The target was a recombinase, possibly just one domain of it, and the binder was an antibody Fv. The site was a mostly helical, glutamate-rich stretch at the target's C-terminus, together with a helix end and loop from earlier in the chain.

Target sequence: MKGKTRTKEEIEFQNRIAGIGCIVCLNNGVENHEVSIHHIDGRTKAGAHFKVLPLCYPHHQLKDNSKPKRWFTLHDNKAEFEREYGTQYELLEQCEGMI

Starting Fv: VH: EVKLVESGGGLVKPGGSLKLSCAASGFTFSFSFMSWVRQTPEKRLEWVATINNAGIVEYSLDSVKGRFTFFRDNARNTLYLQMSSLRSEDTAMYFCSRPLTVRQPPYWGQGTLVTVSS VL: DVLMTQTPLSLPVGLGDQASISCRSSQSLVSKYGIIYLEWYLQKPGQSPKLLIYKVSNRFSGVPDRFSGSGSGTDFTLKISRVEAEDLGVYYCFQRVGNSFTFGGGTKLEIK

Co-folded model of the target and the binder:
């Protein structure tokens, strides 16, 4: 099911969040602006478009087999991701302070 | 290697002014929140201010509001603290700090001493 | 402003003893997303403070497992199960919730 259409305010917020680059890469001292927007609580709840993280593809959706085995993908390795990189809401609070 | 080097401390009379600087290296300064923290002669720690990566002051200690101005120059990797209307209670070692972020350790410089004495 | 009351101010111990340090906040430290940003620092003589515990109970990298943090809401505790000589110094609790960033008054852990 597709999420609801974003408001102008939500689009602007997500554009500013994406401008940070991958928050996990940044916390490891690496600038990486090839990101997608990850929805922490999915797309359908009230406020869902404000509960988002900027993540690169290897940290967001699919494991990149060319990376060291310590890279964890939020989609496939959520528990390991959060243990290694921080919880999703912790990262969101960090991102909110940056914009 | 992370390095934070504070400067500008010294002896000043009550009511005086002083500008502190913090030169940063070894990390991407423009990505980081930065802070001033002070330690009094009695060893109390006070978090003086936090300035986000864009230069917005997210926190400042109530007792210094209206007297201390905090700013940063991301192009020069430098954090600043302009103090005015100094009081004896402002006597402290002033540390420049990169605060704890998710998975990134905090780092504190060695400090610069400010002594406010009549 | 969030006040952090730390007790005791001085804690004499024998090596190998358990130690317990209390930190109480004047209001809840729970963030808008339910995270409690309560940290413990140790400052050894001549050094800047070093992080021991973050988010109430998480040991920072390299911190021995004899250190443990606990608590919720407004009451927090740091425990050291078997005090060693390198544990001596001043311990500070610290909170960073909302627009308030405050330290406790410190607890000096010293030899009996």
């Amino acid at each position: 099911m597709k999420g609801k259409t974003r408001t102008k305010e939500e689009i602007e917020f997500q554009n500013r969040i994406a401008g940070i680059g991958c928050i996990v890469c940044l916390n490891n001292g690496v600038e990486n602006h090839e990101v997608s927007i990850h929805h922490i609580d999915g797309r359908t709840k009230a406020g869902a478009h404000f509960k988002v993280l900027p993540l690169c593809y290897p940290h967001h959706q699919l494991k990149d087999n060319s990376k060291p085995k310590r890279w964890f993908t939020l989609h496939d390795n959520k528990a390991e991701f959060e243990r290694e990189y921080g919880t999703q809401y912790e990262l969101l609070e960090q991102c909110e302070g940056m914009i | 290697e992370v390095k934070l080097v504070e400067s500008g401390g010294g002896l000043v009379k009550p009511g005086g002014s002083l500008k502190l600087s913090c030169a940063a290296s070894g990390f991407t300064f423009s990505f980081s929140f930065m802070s001033w923290v002070r330690q009094t002669p009695e060893k109390r720690l006070e978090w003086v201010a936090t300035i986000n990566n864009a230069g917005i002051v997210e926190y400042s200690l109530d007792s210094v509001k209206g007297r201390f101005t905090f700013f940063r120059d991301n192009a020069r990797n430098t954090l600043y603290l302009q103090m005015s209307s100094l009081r004896s209670e402002d006597t402290a070692m002033y540390f420049c700090s990169r605060p704890l972020t998710v998975r990134q350790p905090p780092y504190w410089g060695q400090g610069t001493l400010v002594t406010v004495s009549s | 402003d969030v006040l952090m009351t730390q007790t005791p101010l001085s804690l004499p111990v024998g090596l190998g003893d358990q130690a317990s340090i209390s930190c109480r906040s004047s209001q809840s430290l729970v963030s808008k997303y339910g995270i409690i940003y309560l940290e413990w620092y140790l400052q050894k003589p001549g050094q800047s403070p070093k992080l021991l515990i973050y988010k109430v109970s998480n040991r920072f990298s390299g911190v021995p497992d004899r250190f443990s943090g606990s608590g919720s809401g407004t009451d927090f505790t740091l425990k050291i199960s078997r005090v060693e000589a390198e544990d001596l110094g001043v311990y500070y609790c610290f909170q960073r919730v909302g627009n308030s960033f405050t330290f406790g008054g410190g607890t000096k852990l010293e030899i009996k």

Numbering runs sequentially along each chain rather than following an antibody scheme. All structures and changes in binding were predicted, not measured.

The VL S31N variant's predicted grip on the target was tighter than the starting design's. In CDR-L1, the serine had hydrogen-bonded to target E93, and the asparagine did the same. The longer amide may have met that carboxylate at a better distance or angle, but the contacts alone didn't explain the gain. The mutation was carried forward.

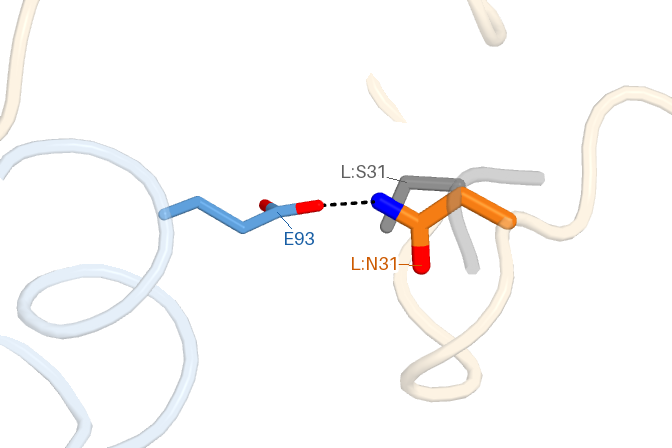
VL S31N beside target E93, with the old side chain in gray, the new one in orange and the target in blue. Only one of the repeated predictions is pictured each time, with dashes for its possible hydrogen bonds; a bond that most other predictions lack is treated as absent in the text.

When the binder underwent VH E58L, its complex with the target was predicted to form more readily. The CDR-H2 glutamate had only grazed target G97, whereas the leucine rested against it. Glycine leaves the backbone exposed, and a nonpolar side chain probably covered that patch better. Removing a negative charge near an acidic site may also have helped. This mutation was kept too.

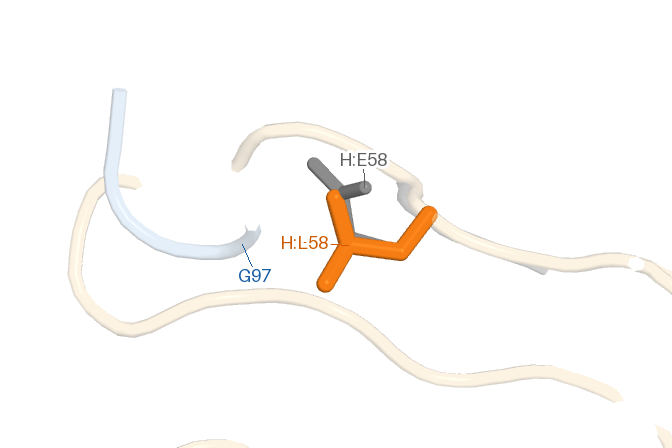
VH E58L next to target G97.

Taken as a whole, the variant with VH L58V and VL N31D/Y33F was expected to bind far less tightly than the best design so far. Beforehand, VH L58 had covered target G97, VL N31 had bonded to E93, and VL Y33 had lain against Y89, L92 and E93 while hydrogen-bonding to E96. The variant couldn't be placed reliably, so its contacts were unknown. An aspartate facing a glutamate and the loss of the tyrosine hydroxyl were both plausible costs, but no single mutation could be blamed.

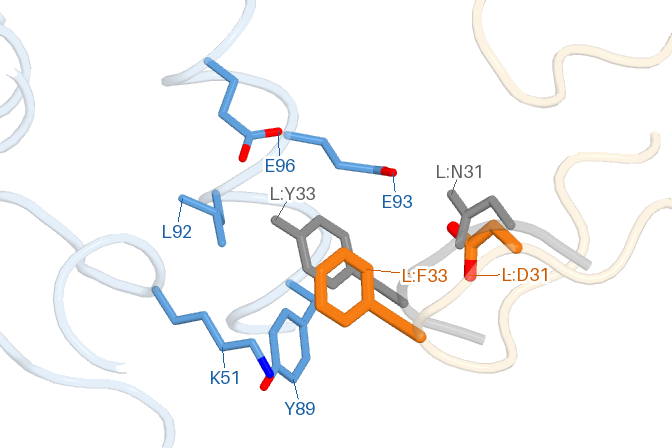
VL N31D/Y33F laid onto the earlier design's pose, with target K51, Y89, L92, E93 and E96.

In silico, VH R103N left affinity for the target about where it was. The CDR-H3 arginine had hydrogen-bonded to the backbone of target E84 and leaned on E84 and Y85. The asparagine bonded to the backbone of both and still touched Y85. Backbone hydrogen bonds need no charge, which may be why a neutral amide could stand in. With nothing gained, the arginine stayed.

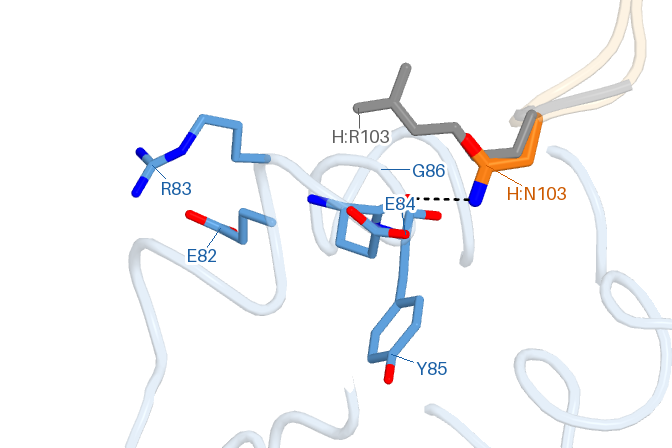
VH R103N with target E82, R83, E84, Y85 and G86.

After VH F33L, the computed affinity was much lower than that of the best design so far. The CDR-H1 phenylalanine had sat against target G97 and M98, while the leucine found no lasting contact. VH N53 also lost its contact with target M98. The broad ring seemed to provide reach and surface that leucine couldn't, and it was retained.

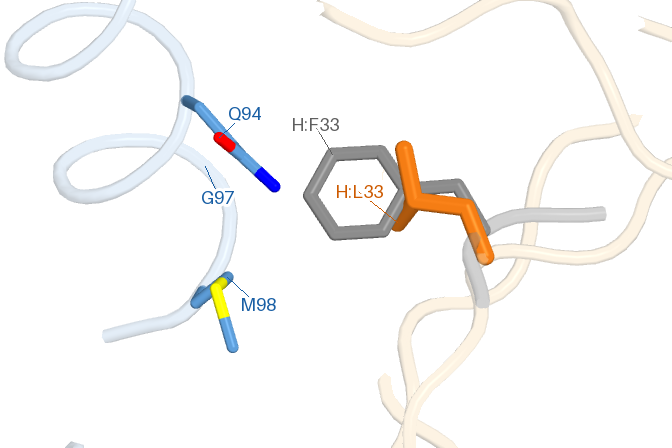
VH F33L with target Q94, G97 and M98.

The VL Y33K variant's modelled grip was far looser, and it was dropped. The CDR-L1 tyrosine had spanned target Y89, L92 and E93 and hydrogen-bonded to E96; with lysine, no dependable binding arrangement emerged. A positive charge looks attractive beside two glutamates, but a thin, flexible chain presumably couldn't replace a ring lying across the helix.

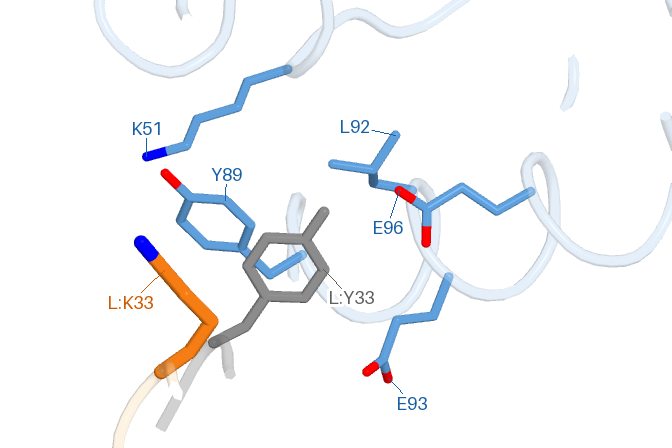
VL Y33K superimposed on the earlier design's pose, with target K51, Y89, L92, E93 and E96.

With VH V102G, the complex was predicted to form about as readily as before. The valine in CDR-H3 had nestled against target E90 and L91, and the glycine made no consistent contact. Its neighbours adjusted, though. VH T101 reached target Q94, and VH R103 traded its bond to the E84 backbone for contact with G86 and a salt bridge to E90. Those gains may have offset the loss. The valine remained in the design.

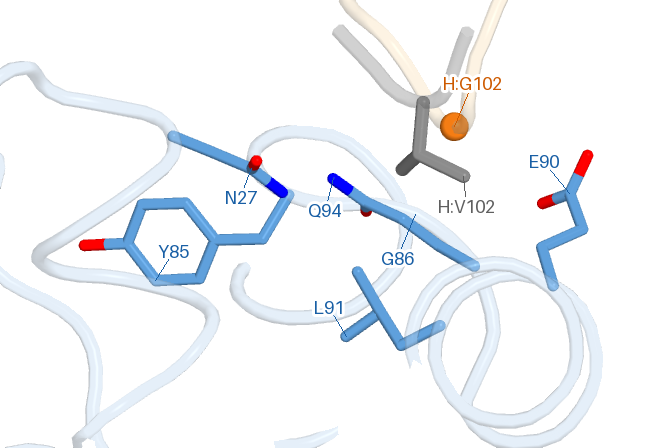
VH V102G among target N27, Y85, G86, E90, L91 and Q94.

Taken alone, VL Y33L was expected to make the Fv bind far less tightly than the best design so far. The variant had no trustworthy pose to set against the tyrosine's contacts with target Y89, L92, E93 and E96. Leucine is hydrophobic but has neither a flat ring nor a hydroxyl. Together with the lysine result, this suggested that the position needed tyrosine's shape, its hydrogen bond or both, and tyrosine stayed.

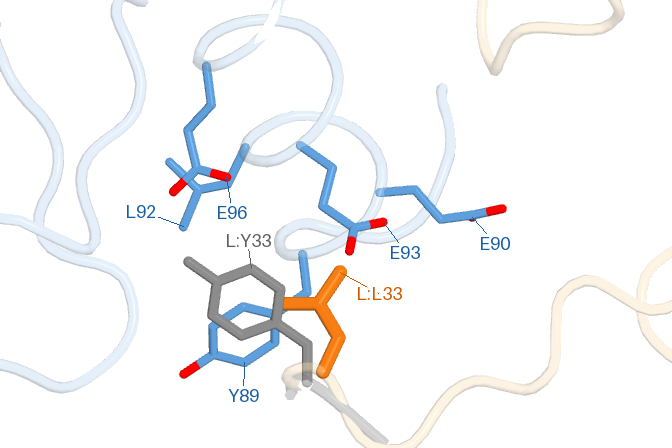
VL Y33L laid onto the earlier design's pose, with target Y89, E90, L92, E93 and E96.

In silico, VL N31K lowered affinity for the target. The asparagine's hydrogen bond to target E93 disappeared, and the lysine formed no persistent contact in its place, despite its complementary charge. Both serine and asparagine had made that bond, so the spot probably suited a short polar side chain. The asparagine was kept.

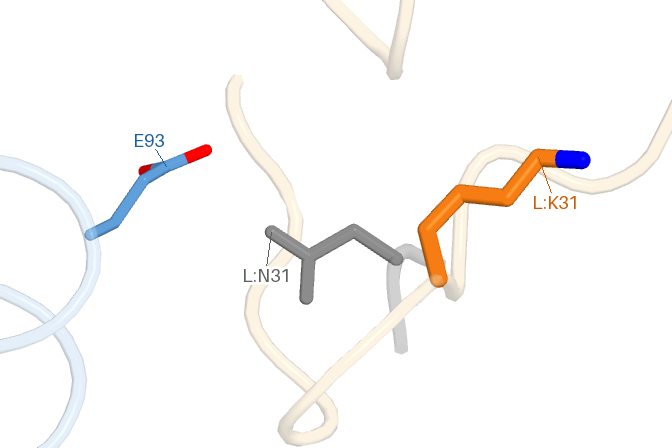
VL N31K beside target E93.

After VH N52T and VL K32R/K55Y, predicted affinity was much lower, and the set was discarded. VH N52 in CDR-H2 had hydrogen-bonded to the backbone of target G97, while VL K32 in CDR-L1 and VL K55 in CDR-L2 had formed salt bridges with E96 and E90, respectively. Threonine has less reach than asparagine, arginine keeps the charge in a different shape, and tyrosine gives it up. Any of these could have mattered, and the variant's placement was too uncertain to say more.

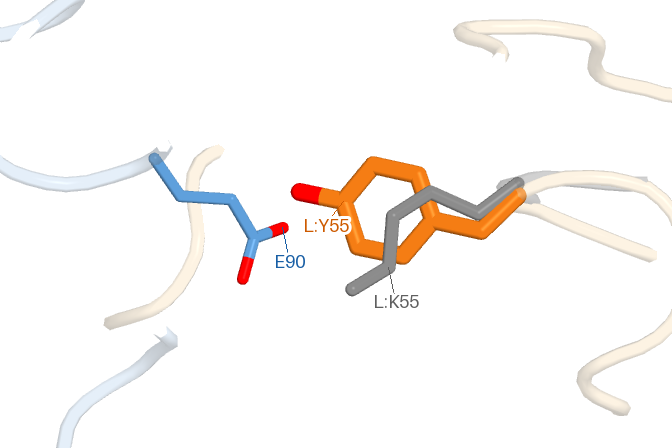
VL K55Y overlaid on the earlier design's pose, with target E90.

The VH L58H variant's predicted grip was looser than that of the best design so far. Histidine didn't maintain the leucine's contact with target G97, and a new hydrogen bond from VH N52 to the backbone of target M98 apparently didn't make up for it. As with the original glutamate, a more polar side chain seemed a poorer cover for this patch, so leucine stayed.

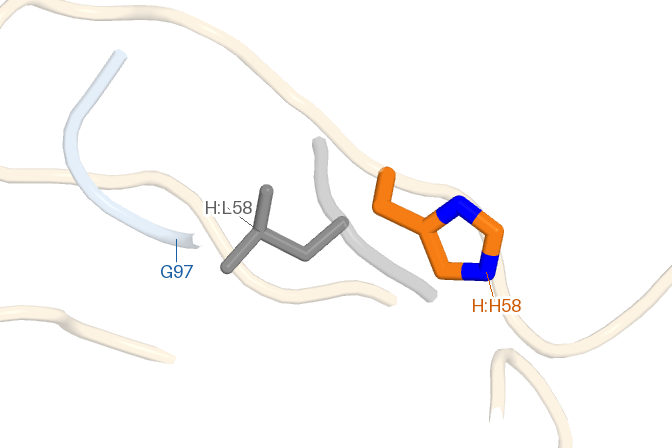
VH L58H next to target G97.

When the binder underwent VH R103K, the complex was expected to form about as readily as with arginine. The lysine kept the hydrogen bond to the backbone of target E84, added one to the backbone of R83, and still lay against Y85, though no longer against E84. Arginine, asparagine and lysine had now fared alike, suggesting that several hydrogen-bond donors could serve here. The mutation wasn't adopted.

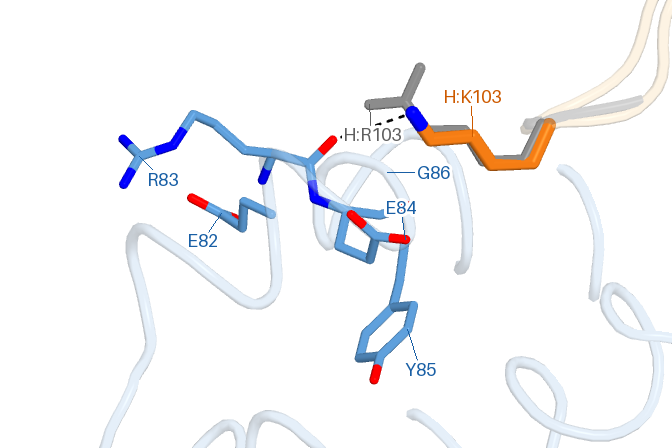
VH R103K with target E82, R83, E84, Y85 and G86.

On its own, VH N52D gave a variant predicted to bind far less tightly than the best design so far. The hydrogen bond to the backbone of target G97 was gone, and the Fv sat in a different pose, with the aspartate just brushing target P58. Aspartate is nearly the same shape as asparagine, but it can't donate a hydrogen bond to a backbone carbonyl, and it brings negative charge to an acidic site. Either could explain the result, and the asparagine was retained.

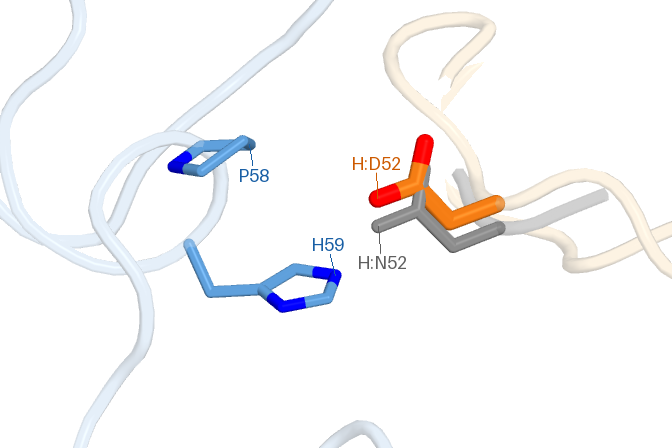
VH N52D with target P58 and H59, the old binder laid onto the new pose.

In silico, VH F31L/N53D with VL I35E lowered affinity sharply. VH F31 in CDR-H1 had covered target L26, G29 and E31, VH N53 in CDR-H2 had touched M98, and VL I35 in CDR-L1 had rested on Y89 and E90. No credible pose was found for the variant. Losing a ring and adding two carboxylates probably suited this surface poorly, although the effects couldn't be separated. None was carried forward.

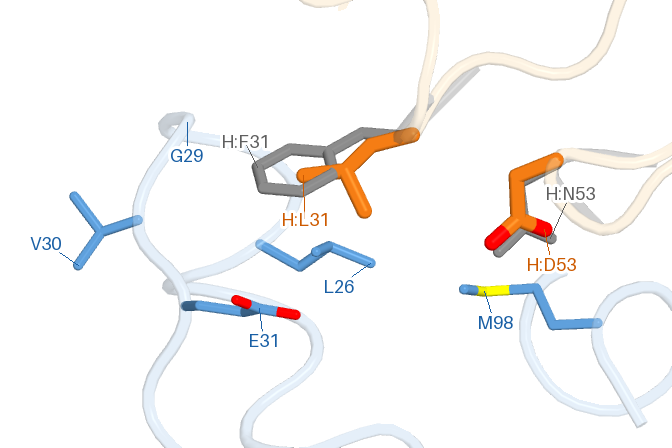
VH F31L/N53D laid onto the earlier design's pose, with target L26, G29, V30, E31 and M98.

After VH T101I and VL Y37H/K55H, predicted affinity was higher than that of the best design so far, and all three were kept. In CDR-H3, the isoleucine pressed against target Q94, where the threonine had made no stable contact. VL H37 in CDR-L1 preserved the tyrosine's hydrogen bond and packing with target E93, and VL H55 stayed against target E90 with a hydrogen bond in place of the salt bridge. Meanwhile, VH V102 picked up target Q94, and VH R103 left E84 and Y85 to touch G86 and form a salt bridge with E90. Better coverage of Q94 and a new charged partner for E90 may explain the gain, but the credit belonged to the set.

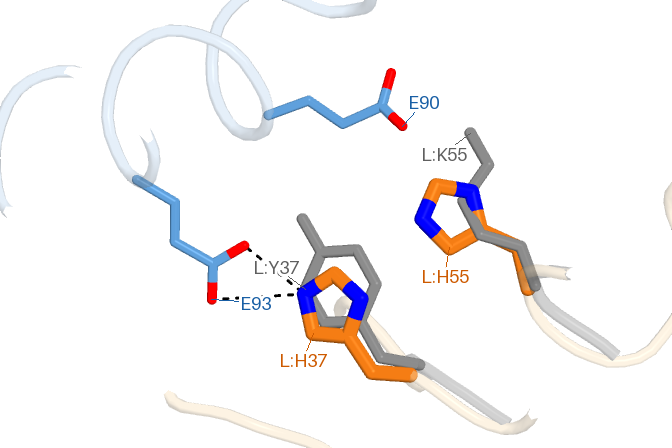
VL Y37H/K55H with target E90 and E93.

That variant was the best overall. It carried VH E58L/T101I and VL S31N/Y37H/K55H, had a confidently modelled interface, and was predicted to bind far better than the starting design.

Final Fv: VH: EVKLVESGGGLVKPGGSLKLSCAASGFTFSFSFMSWVRQTPEKRLEWVATINNAGIVLYSLDSVKGRFTFFRDNARNTLYLQMSSLRSEDTAMYFCSRPLIVRQPPYWGQGTLVTVSS VL: DVLMTQTPLSLPVGLGDQASISCRSSQSLVNKYGIIHLEWYLQKPGQSPKLLIYHVSNRFSGVPDRFSGSGSGTDFTLKISRVEAEDLGVYYCFQRVGNSFTFGGGTKLEIK

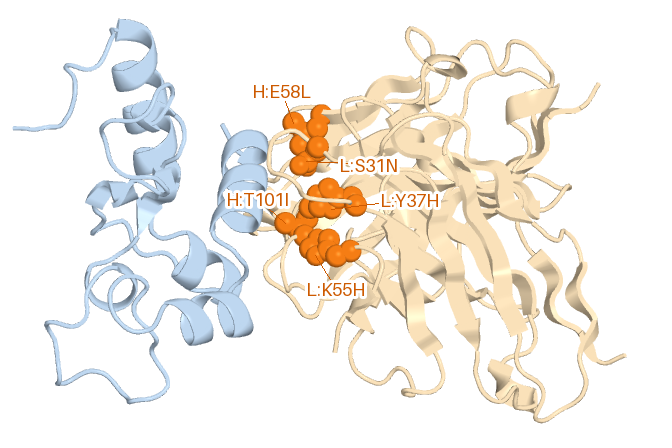
The whole final complex, with the target in pale blue, the binder in pale orange and the side chains that differ from the start as orange spheres.

For this target, the predictions favored hydrogen-bond donors along the acidic helix, with close packing around them. In VL, that meant N31 and H37 at target E93, H55 at E90 and K32 at E96, with I35 against Y89 and E90. Of these, only position 31 was varied alone, and it did best with a short amide. The clearest anchors were VL Y33, whose ring and hydroxyl engaged the helix, VH F33, whose ring covered target G97 and M98, and VH N52, whose neutral amide bonded to the G97 backbone.

The predictions also favored nonpolar VH L58 over target G97 and, as part of a set, VH I101 against Q94. VH positions 102 and 103 were more forgiving, the former tolerating glycine and the latter other donors. The changes to avoid were replacing either anchoring ring with leucine, putting lysine at VL 31 or 33 on the strength of charge alone, placing a polar side chain at VH 58, and adding carboxylates to the interface, most clearly at VH 52.